Engineer: The target is a Campylobacter globin: MTKEQIQIIKDSVPILQKNGADLTTEFYKTLFNDYPEVKPMFNMEKQISGKQPKALAMGILMAAKNIENLENMRSFVDEVAITHVALGVKEEHYPIVGACLLKTIKVVLNADETTLKAWEEAYKAIAQFYIDIEKEIYAKAE

The starting antibody Fv, numbered sequentially along each chain, is: VH: QVQLQESGPGLVKPSETLSLTCTVSGFPMRGALYHWVRQAPGKGLEWLGVIYTFGYTLYNTPFTSRLTISVDTSKNQFSLKLSSVTAADTAVYYCARLDQRQRIHWGQGTLVTVSS VL: EIVLTQSPDFQSVTPKEKVTITCRASQSVGNLLHWYQQKPDQSPKLLIKHASNLLSGIPSRFSGSGSGTDFTLTINSLEAEDAATYYCQQTNPLGSTFGQGTKLEIK

Predicted starting complex, target first:
């Protein structure tokens, strides 16, 4: 990622913090609209009460704050990855999430192409960090 | 190796708060997930909730208004509070740890009876 | 809520015979179904995860199969020590629900 792209990601954090609930709502709307075949896998209607923090928005904001050095969030990701492996999350799910996230960011931030490109590169780095940790957990399982 | 031990009062009056603590030994708490599960006498297992060591919780839907799970990594403990209990909350309560190898370790369980 | 229905509720079985226990989910859970064994006055013990993955240290006479809504636990040659109650668990979402249990007795 370029220095300019990193700065775009960091500048997005305050806006995403204010709009975390909208981010989560728009993401799942997009996911189920564009990928209806994954809907049974997520069981969204029963996952959380309206009073719980949104895990997706929290995870994205944590990663954006640490985009220059994702190792700073290693302990957080280690525990989230345990959940992902227990839920059967696979590497192939990450491009689907990425596509939906970028559409969501375009809507919520009213983002231009430069901002969307920065987030595309950020998502690739974040996804690979999760994938690598999850591969370790899958290898240790049993 | 890793050991989990539930502790707390075995008898709670109706309408009061059931409070339990699970003490974790043998491993640091960070890097694992911590669950509460219960089993009413003669009945099956019922999952209550999970906590991450950074404080995020997920609760089973029927319990979201009454259940609080908390963690104190400095004491190697996590806890359960269930408010407004009735006789239906009488059960053996288990704490459990899900590790990075996808293994689950259970406490021995503690019976809590709700009776006046 | 996803309801898991086990069959049978109880079974009396001769040693060395094959035992089959079924678990049916009210809606698809993919392969996020797990099997536990619980002996009297003991904590549950995980036998099989993700429908068919036998945990280390569990005897090879245990096996699991199925996906979606219909799942089976099989004990190919029952040993006396296998007398216990067996539970299926689904984890879609995490921390989900258990079946009502199947009690196996010897003879």
């Amino acid at each position: 990622m370029t220095k300019e792209q990193i700065q775009i990601i960091k500048d997005s954090v305050p806006i995403l913090q204010k709009n975390g609930a909208d981010l989560t709502t728009e993401f799942y709307k997009t996911l189920f609209n564009d990928y209806p075949e994954v809907k049974p896998m997520f069981n969204m209607e029963k996952q959380i009460s309206g009073k719980q923090p949104k895990a997706l928005a929290m995870g994205i904001l944590m990663a954006a704050k640490n985009i220059e050095n994702l190792e700073n969030m290693r302990s957080f990701v280690d525990e989230v990855a345990i959940t992902h492996v227990a839920l059967g999350v696979k590497e192939e799910h990450y491009p689907i999430v990425g596509a939906c996230l970028l559409k969501t960011i375009k809507v919520v931030l009213n983002a231009d192409e430069t901002t969307l490109k920065a987030w595309e590169e950020a998502y690739k780095a974040i996804a690979q960090f999760y994938i690598d940790i999850e591969k370790e957990i899958y290898a240790k399982a049993e | 190796q890793v050991q989990l031990q539930e502790s707390g009062p075995g008898l709670v009056k109706p309408s009061e708060t059931l409070s339990l603590t699970c003490t974790v030994s043998g491993f640091p708490m960070r890097g694992a997930l911590y669950h509460w599960v219960r089993q009413a006498p003669g009945k099956g297992l019922e999952w209550l909730g999970v906590i991450y060591t950074f404080g995020y919780t997920l609760y089973n839907t029927p319990f979201t208004s009454r259940l609080t799970i908390s963690v104190d990594t400095s004491k190697n403990q996590f806890s359960l509070k269930l408010s407004s209990v009735t006789a239906a909350d009488t059960a053996v309560y288990y704490c459990a740890r899900l590790d990075q190898r996808q293994r689950i370790h259970w406490g021995q369980g503690t019976l809590v009876t709700v009776s006046s | 809520e996803i309801v898991l229905t086990q069959s049978p509720d109880f079974q009396s079985v001769t040693p060395k015979e094959k035992v089959t226990i079924t678990c049916r989910a009210s809606q698809s859970v993919g392969n996020l179904l797990h099997w536990y064994q619980q002996k009297p006055d003991q904590s549950p013990k995980l036998l099989i995860k993700h429908a068919s993955n036998l945990l280390s240290g569990i005897p090879s006479r245990f096996s699991g199969s199925g996906s979606g809504t219909d799942f089976t636990l099989t004990i190919n040659s029952l040993e006396a020590e296998d007398a216990a109650t067996y539970y299926c668990q689904q984890t879609n979402p995490l921390g989900s629900t258990f079946g009502q249990g199947t009690k196996l007795e010897i003879k």

Analyst: All structures and outcomes here come from a prediction model and may not reflect real binding.

Engineer: Is a variant with VH phenylalanine 54 to arginine, VH glutamine 100 to tyrosine and VL serine 56 to tyrosine worth pursuing for binding?

Analyst: No, it is predicted to bind far worse. Originally, VH Phe54 in CDR-H2 rests against target Phe76 and Glu79, VH Gln100 in CDR-H3 meets target Ile82, and VL Ser56 grazes target Glu142. The variant has no reliable pose, so its contacts cannot explain the loss.

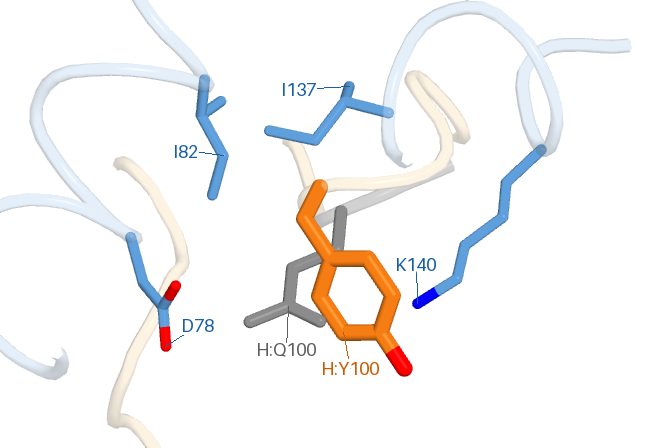
VH glutamine 100 to tyrosine on the earlier pose, with the old side chain gray, the new orange, and target Asp78, Ile82, Ile137 and Lys140 blue. Only one of the repeated predictions is pictured each time, with dashes for its possible hydrogen bonds; the text goes by what most predictions agree on, which may be fewer bonds.

Engineer: With VH phenylalanine 54 to serine, glutamine 100 to arginine and glutamine 102 to valine, would binding suffer?

Analyst: Yes, predicted binding suffers badly. VH Arg100 gains a salt bridge to target Asp78, but Ser54 only brushes the surface the ring covered. VH Val102 keeps just target Ala86, losing glutamine's hydrogen bonds and wider packing, and the pose shifts. Lost packing may outweigh the new charge pair.

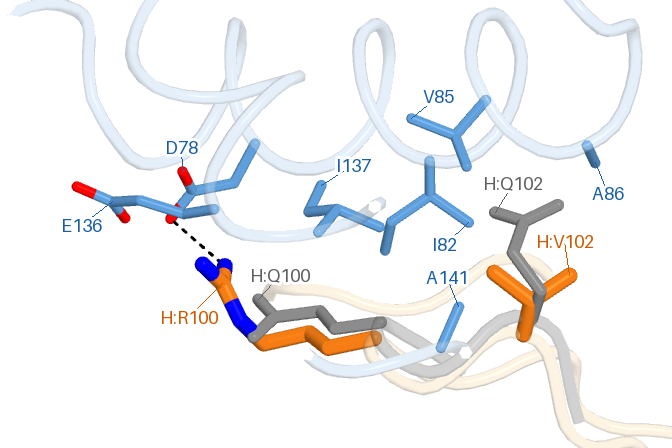
VH glutamine 102 to valine and glutamine 100 to arginine, with target Asp78, Ile82 and Ala86.

Engineer: Does VL proline 93 to phenylalanine disrupt association with the target?

Analyst: Yes, modelled association is severely disrupted. This CDR-L3 proline only grazes target Leu87, yet replacing it leaves no dependable pose. The loop may not accommodate a large ring in this sequence context.

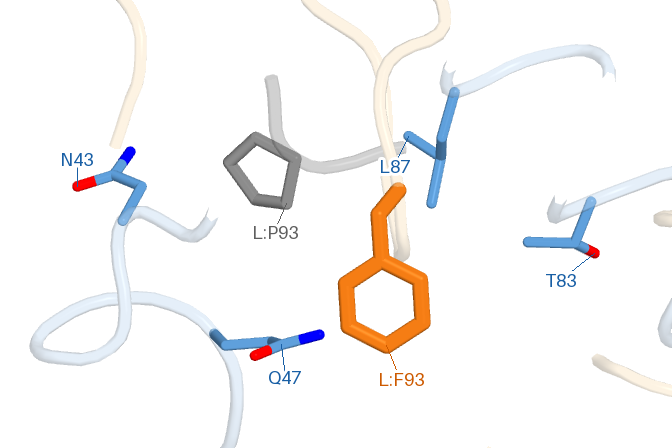
VL proline 93 to phenylalanine on the earlier pose, with target Asn43, Gln47, Thr83 and Leu87.

Engineer: Up, down or flat: binding after VH aspartate 99 to serine, VH arginine 101 to asparagine and VL asparagine 92 to serine?

Analyst: Sharply down, in the prediction. Beforehand, VH Asp99 skims target Ile82, VH Arg101 lies against target Lys140, and VL Asn92 hydrogen-bonds to the backbone of target Pro40. The variant cannot be placed confidently, and no single edit can be blamed.

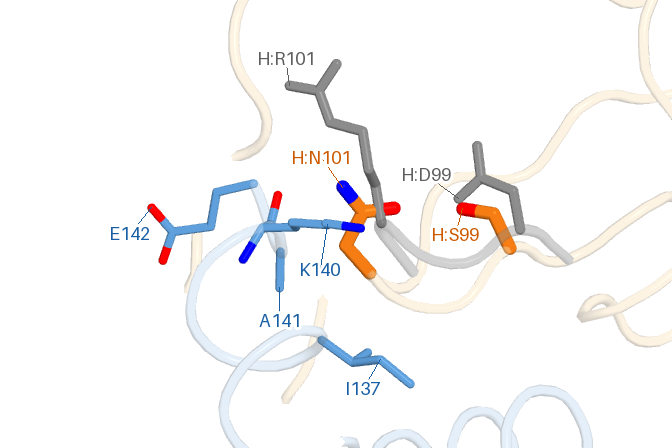
VH arginine 101 to asparagine and aspartate 99 to serine on the earlier pose, with target Ile137, Lys140 and Glu142.

Engineer: In the model, does VL leucine 94 to aspartate tighten or loosen the complex?

Analyst: It tightens the modelled complex greatly, and this variant replaces the start as the incumbent. Leucine touches target Thr83, whereas aspartate lies against target Met44 and Lys46 and hydrogen-bonds to the backbone of Glu45 and Lys46. A carboxylate suits backbone amides, which apparently outweighs the like charge of target Glu45 nearby. VH Tyr56 and Tyr59 also gain hydrogen bonds, while VL Asn92 loses its bond.

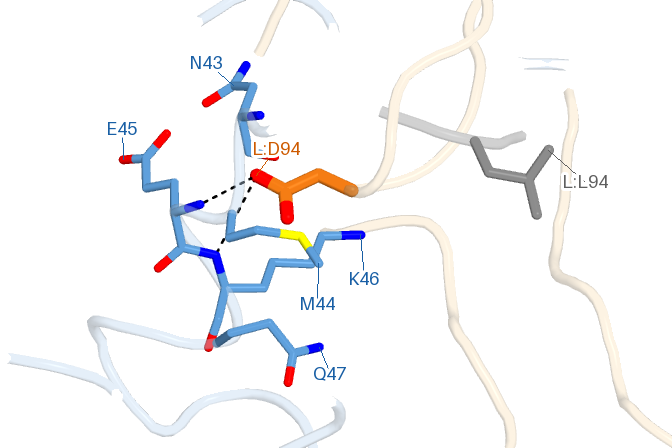
VL leucine 94 to aspartate, with the old binder laid onto the new pose beside target Met44, Glu45 and Lys46.

Engineer: Is a variant adding VH phenylalanine 54 to serine, VH tyrosine 56 to phenylalanine and VL proline 93 to phenylalanine worth pursuing?

Analyst: Yes, it is predicted to bind better, and all three edits join the incumbent. VL Phe93 keeps proline's contacts with target Met41, Phe42 and Leu87, trades Asn43 and Met44 for His84 and Val89, and bonds backbone to backbone with Met41. Unlike proline, it has an amide hydrogen to donate. VH Phe56 loses the hydrogen bond to target Gln47, and VH Ser54 gives up most of its packing. The credit cannot be divided from this variant alone.

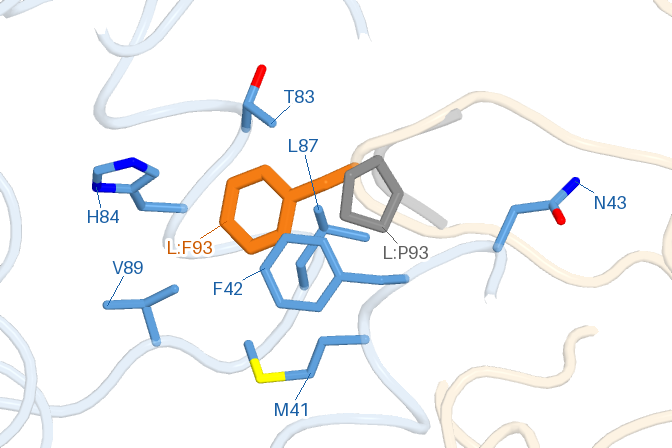
VL proline 93 to phenylalanine, with target Met41, Phe42, His84, Leu87 and Val89.

Engineer: If VH tyrosine 52 to valine were made, would binding suffer?

Analyst: Yes, predicted binding suffers heavily, and no trustworthy pose remains. This CDR-H2 tyrosine covers target Glu79 and Val80 and hydrogen-bonds to Thr83. Valine has no hydroxyl and probably lacks the reach.

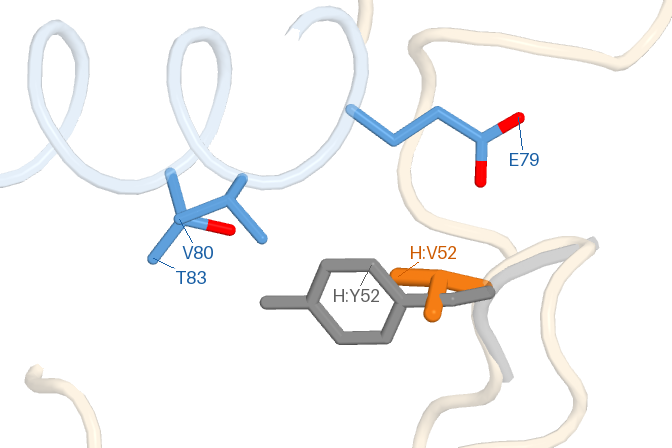
VH tyrosine 52 to valine on the earlier pose, with target Glu79, Val80 and Thr83.

Engineer: Do VH leucine 33 to glutamine, glutamine 100 to leucine and glutamine 102 to methionine together disrupt association?

Analyst: Yes, computed association weakens. VH Gln33 in CDR-H1 keeps target Ile82 and adds hydrogen bonds to Glu79 and Thr83. The two CDR-H3 replacements still pack, but lose hydrogen bonds to target Lys140, Ile82 and Ala86. Those losses, or the cost of burying a polar group at VH 33, could be responsible.

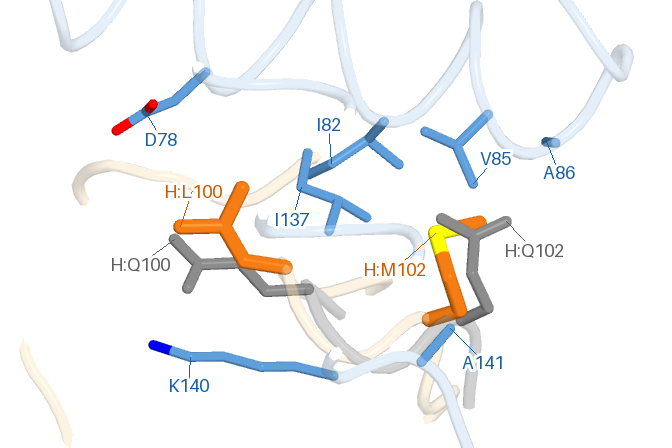
VH glutamine 102 to methionine and glutamine 100 to leucine, with target Ile82, Ala86, Ile137 and Lys140.

Engineer: Up, down or flat: binding after VH glutamine 102 to glutamate, VL threonine 91 to asparagine and VL aspartate 94 to phenylalanine?

Analyst: Far down, as modelled. VL Phe94 exchanges aspartate's hydrogen bonds for packing against target Tyr28, Phe42 and Met44. VH Glu102 retains only target Ala86, perhaps because charge suits that nonpolar patch poorly. VL 91 grazes target Leu87 either way, so the other edits are likelier causes.

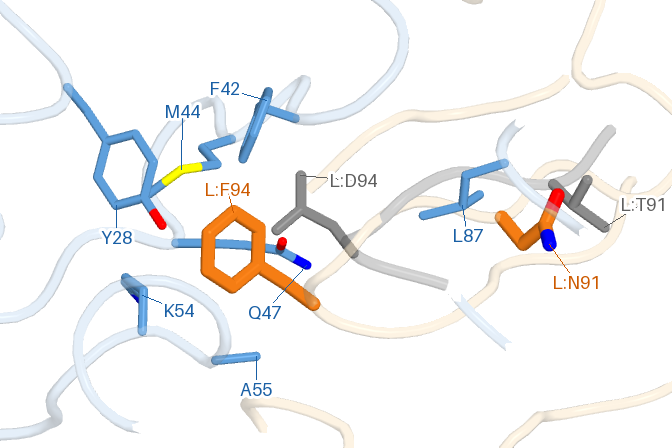
VL aspartate 94 to phenylalanine and threonine 91 to asparagine, with target Tyr28, Phe42, Met44 and Leu87.

Engineer: Does VH glutamine 102 to isoleucine tighten or loosen the complex?

Analyst: Neither; the modelled complex is about as stable, and the incumbent keeps glutamine. Isoleucine loses the hydrogen bonds to the target backbone but still covers target Ile82, Val85, Ala86 and Ile137. Nonpolar packing can apparently stand in for those bonds.

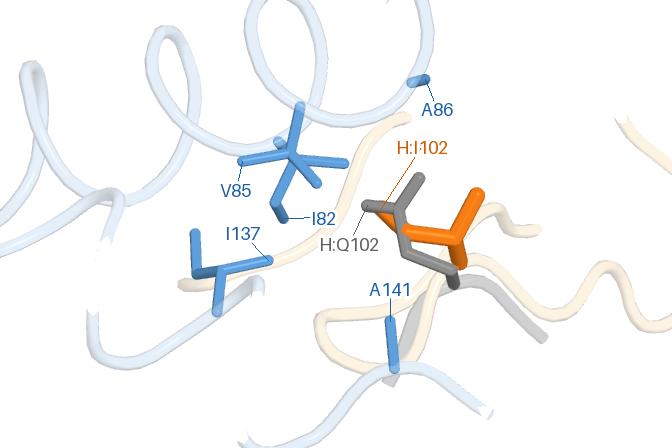
VH glutamine 102 to isoleucine, with target Ile82, Val85, Ala86 and Ile137.

Engineer: Is the VH glycine 31 to arginine variant worth pursuing?

Analyst: Not for predicted binding, which is essentially unchanged, so glycine stays. This CDR-H1 position keeps its backbone hydrogen bond to target Glu79 and gains a salt bridge to Asp78. Such a pair may do little more than repay the cost of shedding water.

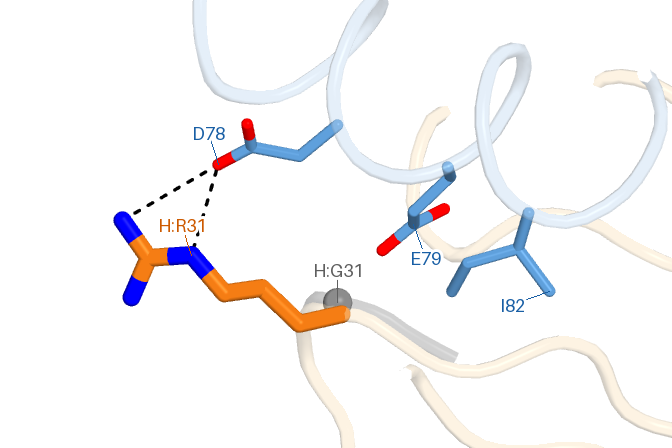
VH glycine 31 to arginine, with target Asp78, Glu79 and Ile82.

Engineer: If VH serine 54 to phenylalanine were made, would binding suffer?

Analyst: Yes, it is expected to suffer greatly. Serine only skims target Phe76 and Glu79, yet restoring the ring leaves the pose uncertain. Earlier incumbents tolerate VH Phe54, but both variants pairing it with VL Phe93 fare badly. The two rings may favor incompatible poses, though the contacts do not establish that.

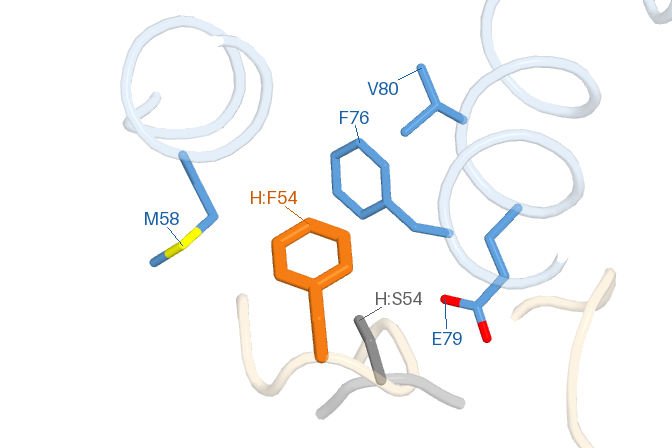
VH serine 54 to phenylalanine, with target Met58, Phe76, Glu79 and Val80.

Engineer: Do VH leucine 33 to threonine, VL asparagine 92 to threonine and VL phenylalanine 93 to methionine disrupt association?

Analyst: Yes, predicted association is strongly disrupted, with no settled pose. In the incumbent, VH Leu33 meets target Glu79 and Ile82, while both VL residues meet target Met41 and Phe42. Disturbing both patches together may be too costly.

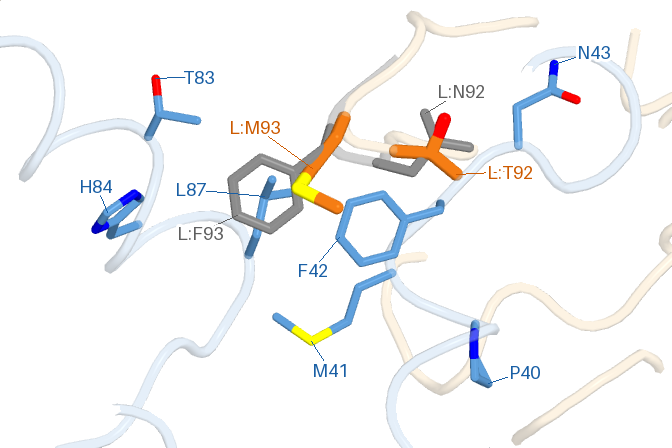
VL phenylalanine 93 to methionine and asparagine 92 to threonine on the earlier pose, with target Met41, Phe42, His84 and Leu87.

Engineer: Up, down or flat: binding after VL histidine 50 to valine?

Analyst: Steeply down, by prediction. This CDR-L2 histidine hydrogen-bonds to the backbone of target Ala86. Valine makes no lasting contact and the pose shifts, suggesting that the bond helps orient VL.

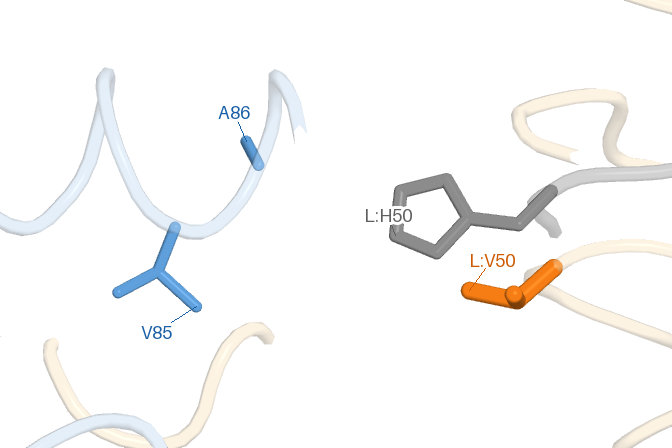
VL histidine 50 to valine, with target Val85 and Ala86.

Engineer: Do VH leucine 33 to threonine, VH tyrosine 52 to phenylalanine and VL phenylalanine 93 to methionine tighten or loosen the complex?

Analyst: They loosen the modelled complex greatly. VH Thr33 loses target Ile82, and VH Phe52 still packs but cannot hydrogen-bond to target Thr83. VL Met93 keeps the backbone bond to target Met41 but loses His84 and Val89. Any of these losses could contribute.

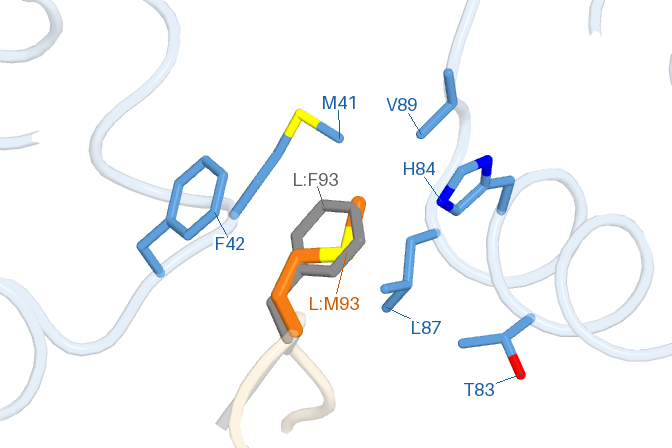
VL phenylalanine 93 to methionine, with target Met41, Phe42, His84, Leu87 and Val89.

Engineer: Which design ranks best overall?

Analyst: The incumbent carrying VH Ser54 and Phe56 with VL Phe93 and Asp94, predicted to bind far better than the start: VH: QVQLQESGPGLVKPSETLSLTCTVSGFPMRGALYHWVRQAPGKGLEWLGVIYTSGFTLYNTPFTSRLTISVDTSKNQFSLKLSSVTAADTAVYYCARLDQRQRIHWGQGTLVTVSS VL: EIVLTQSPDFQSVTPKEKVTITCRASQSVGNLLHWYQQKPDQSPKLLIKHASNLLSGIPSRFSGSGSGTDFTLTINSLEAEDAATYYCQQTNFDGSTFGQGTKLEIK

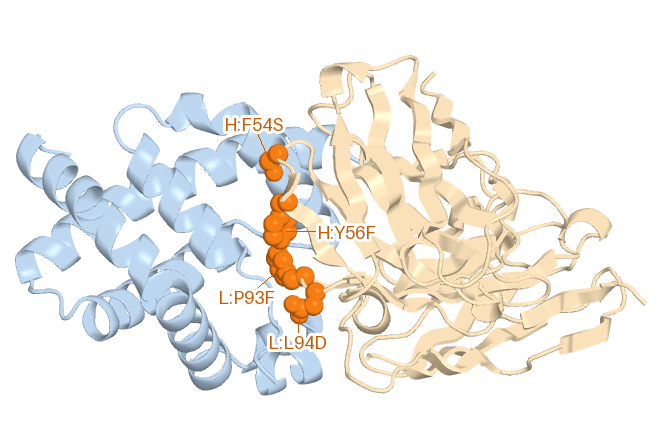
The whole final complex, with the target pale blue, the binder pale orange and side chains that differ from the start as orange spheres.

Engineer: What does this target want from a binder?

Analyst: Along the target helix from Glu79 to Leu87, the predictions favor packing combined with hydrogen bonds, notably from tyrosine at VH 52 and histidine at VL 50. VH 102 appears to need a side chain that covers the nonpolar patch, either glutamine or isoleucine. Leucine at VH 33 and glutamine at VH 100 also meet this helix, though no variant isolates them.

Along target Met41 to Gln47, the predictions favor a short hydrogen-bond acceptor, aspartate, at VL 94. Beside it they favor an aromatic ring at VL 93, in combination with a small serine at VH 54 and phenylalanine at VH 56. They disfavor valine at VH 52 or VL 50, and phenylalanine at VH 54 alongside VL Phe93. An added salt bridge to target Asp78 brings no clear predicted gain.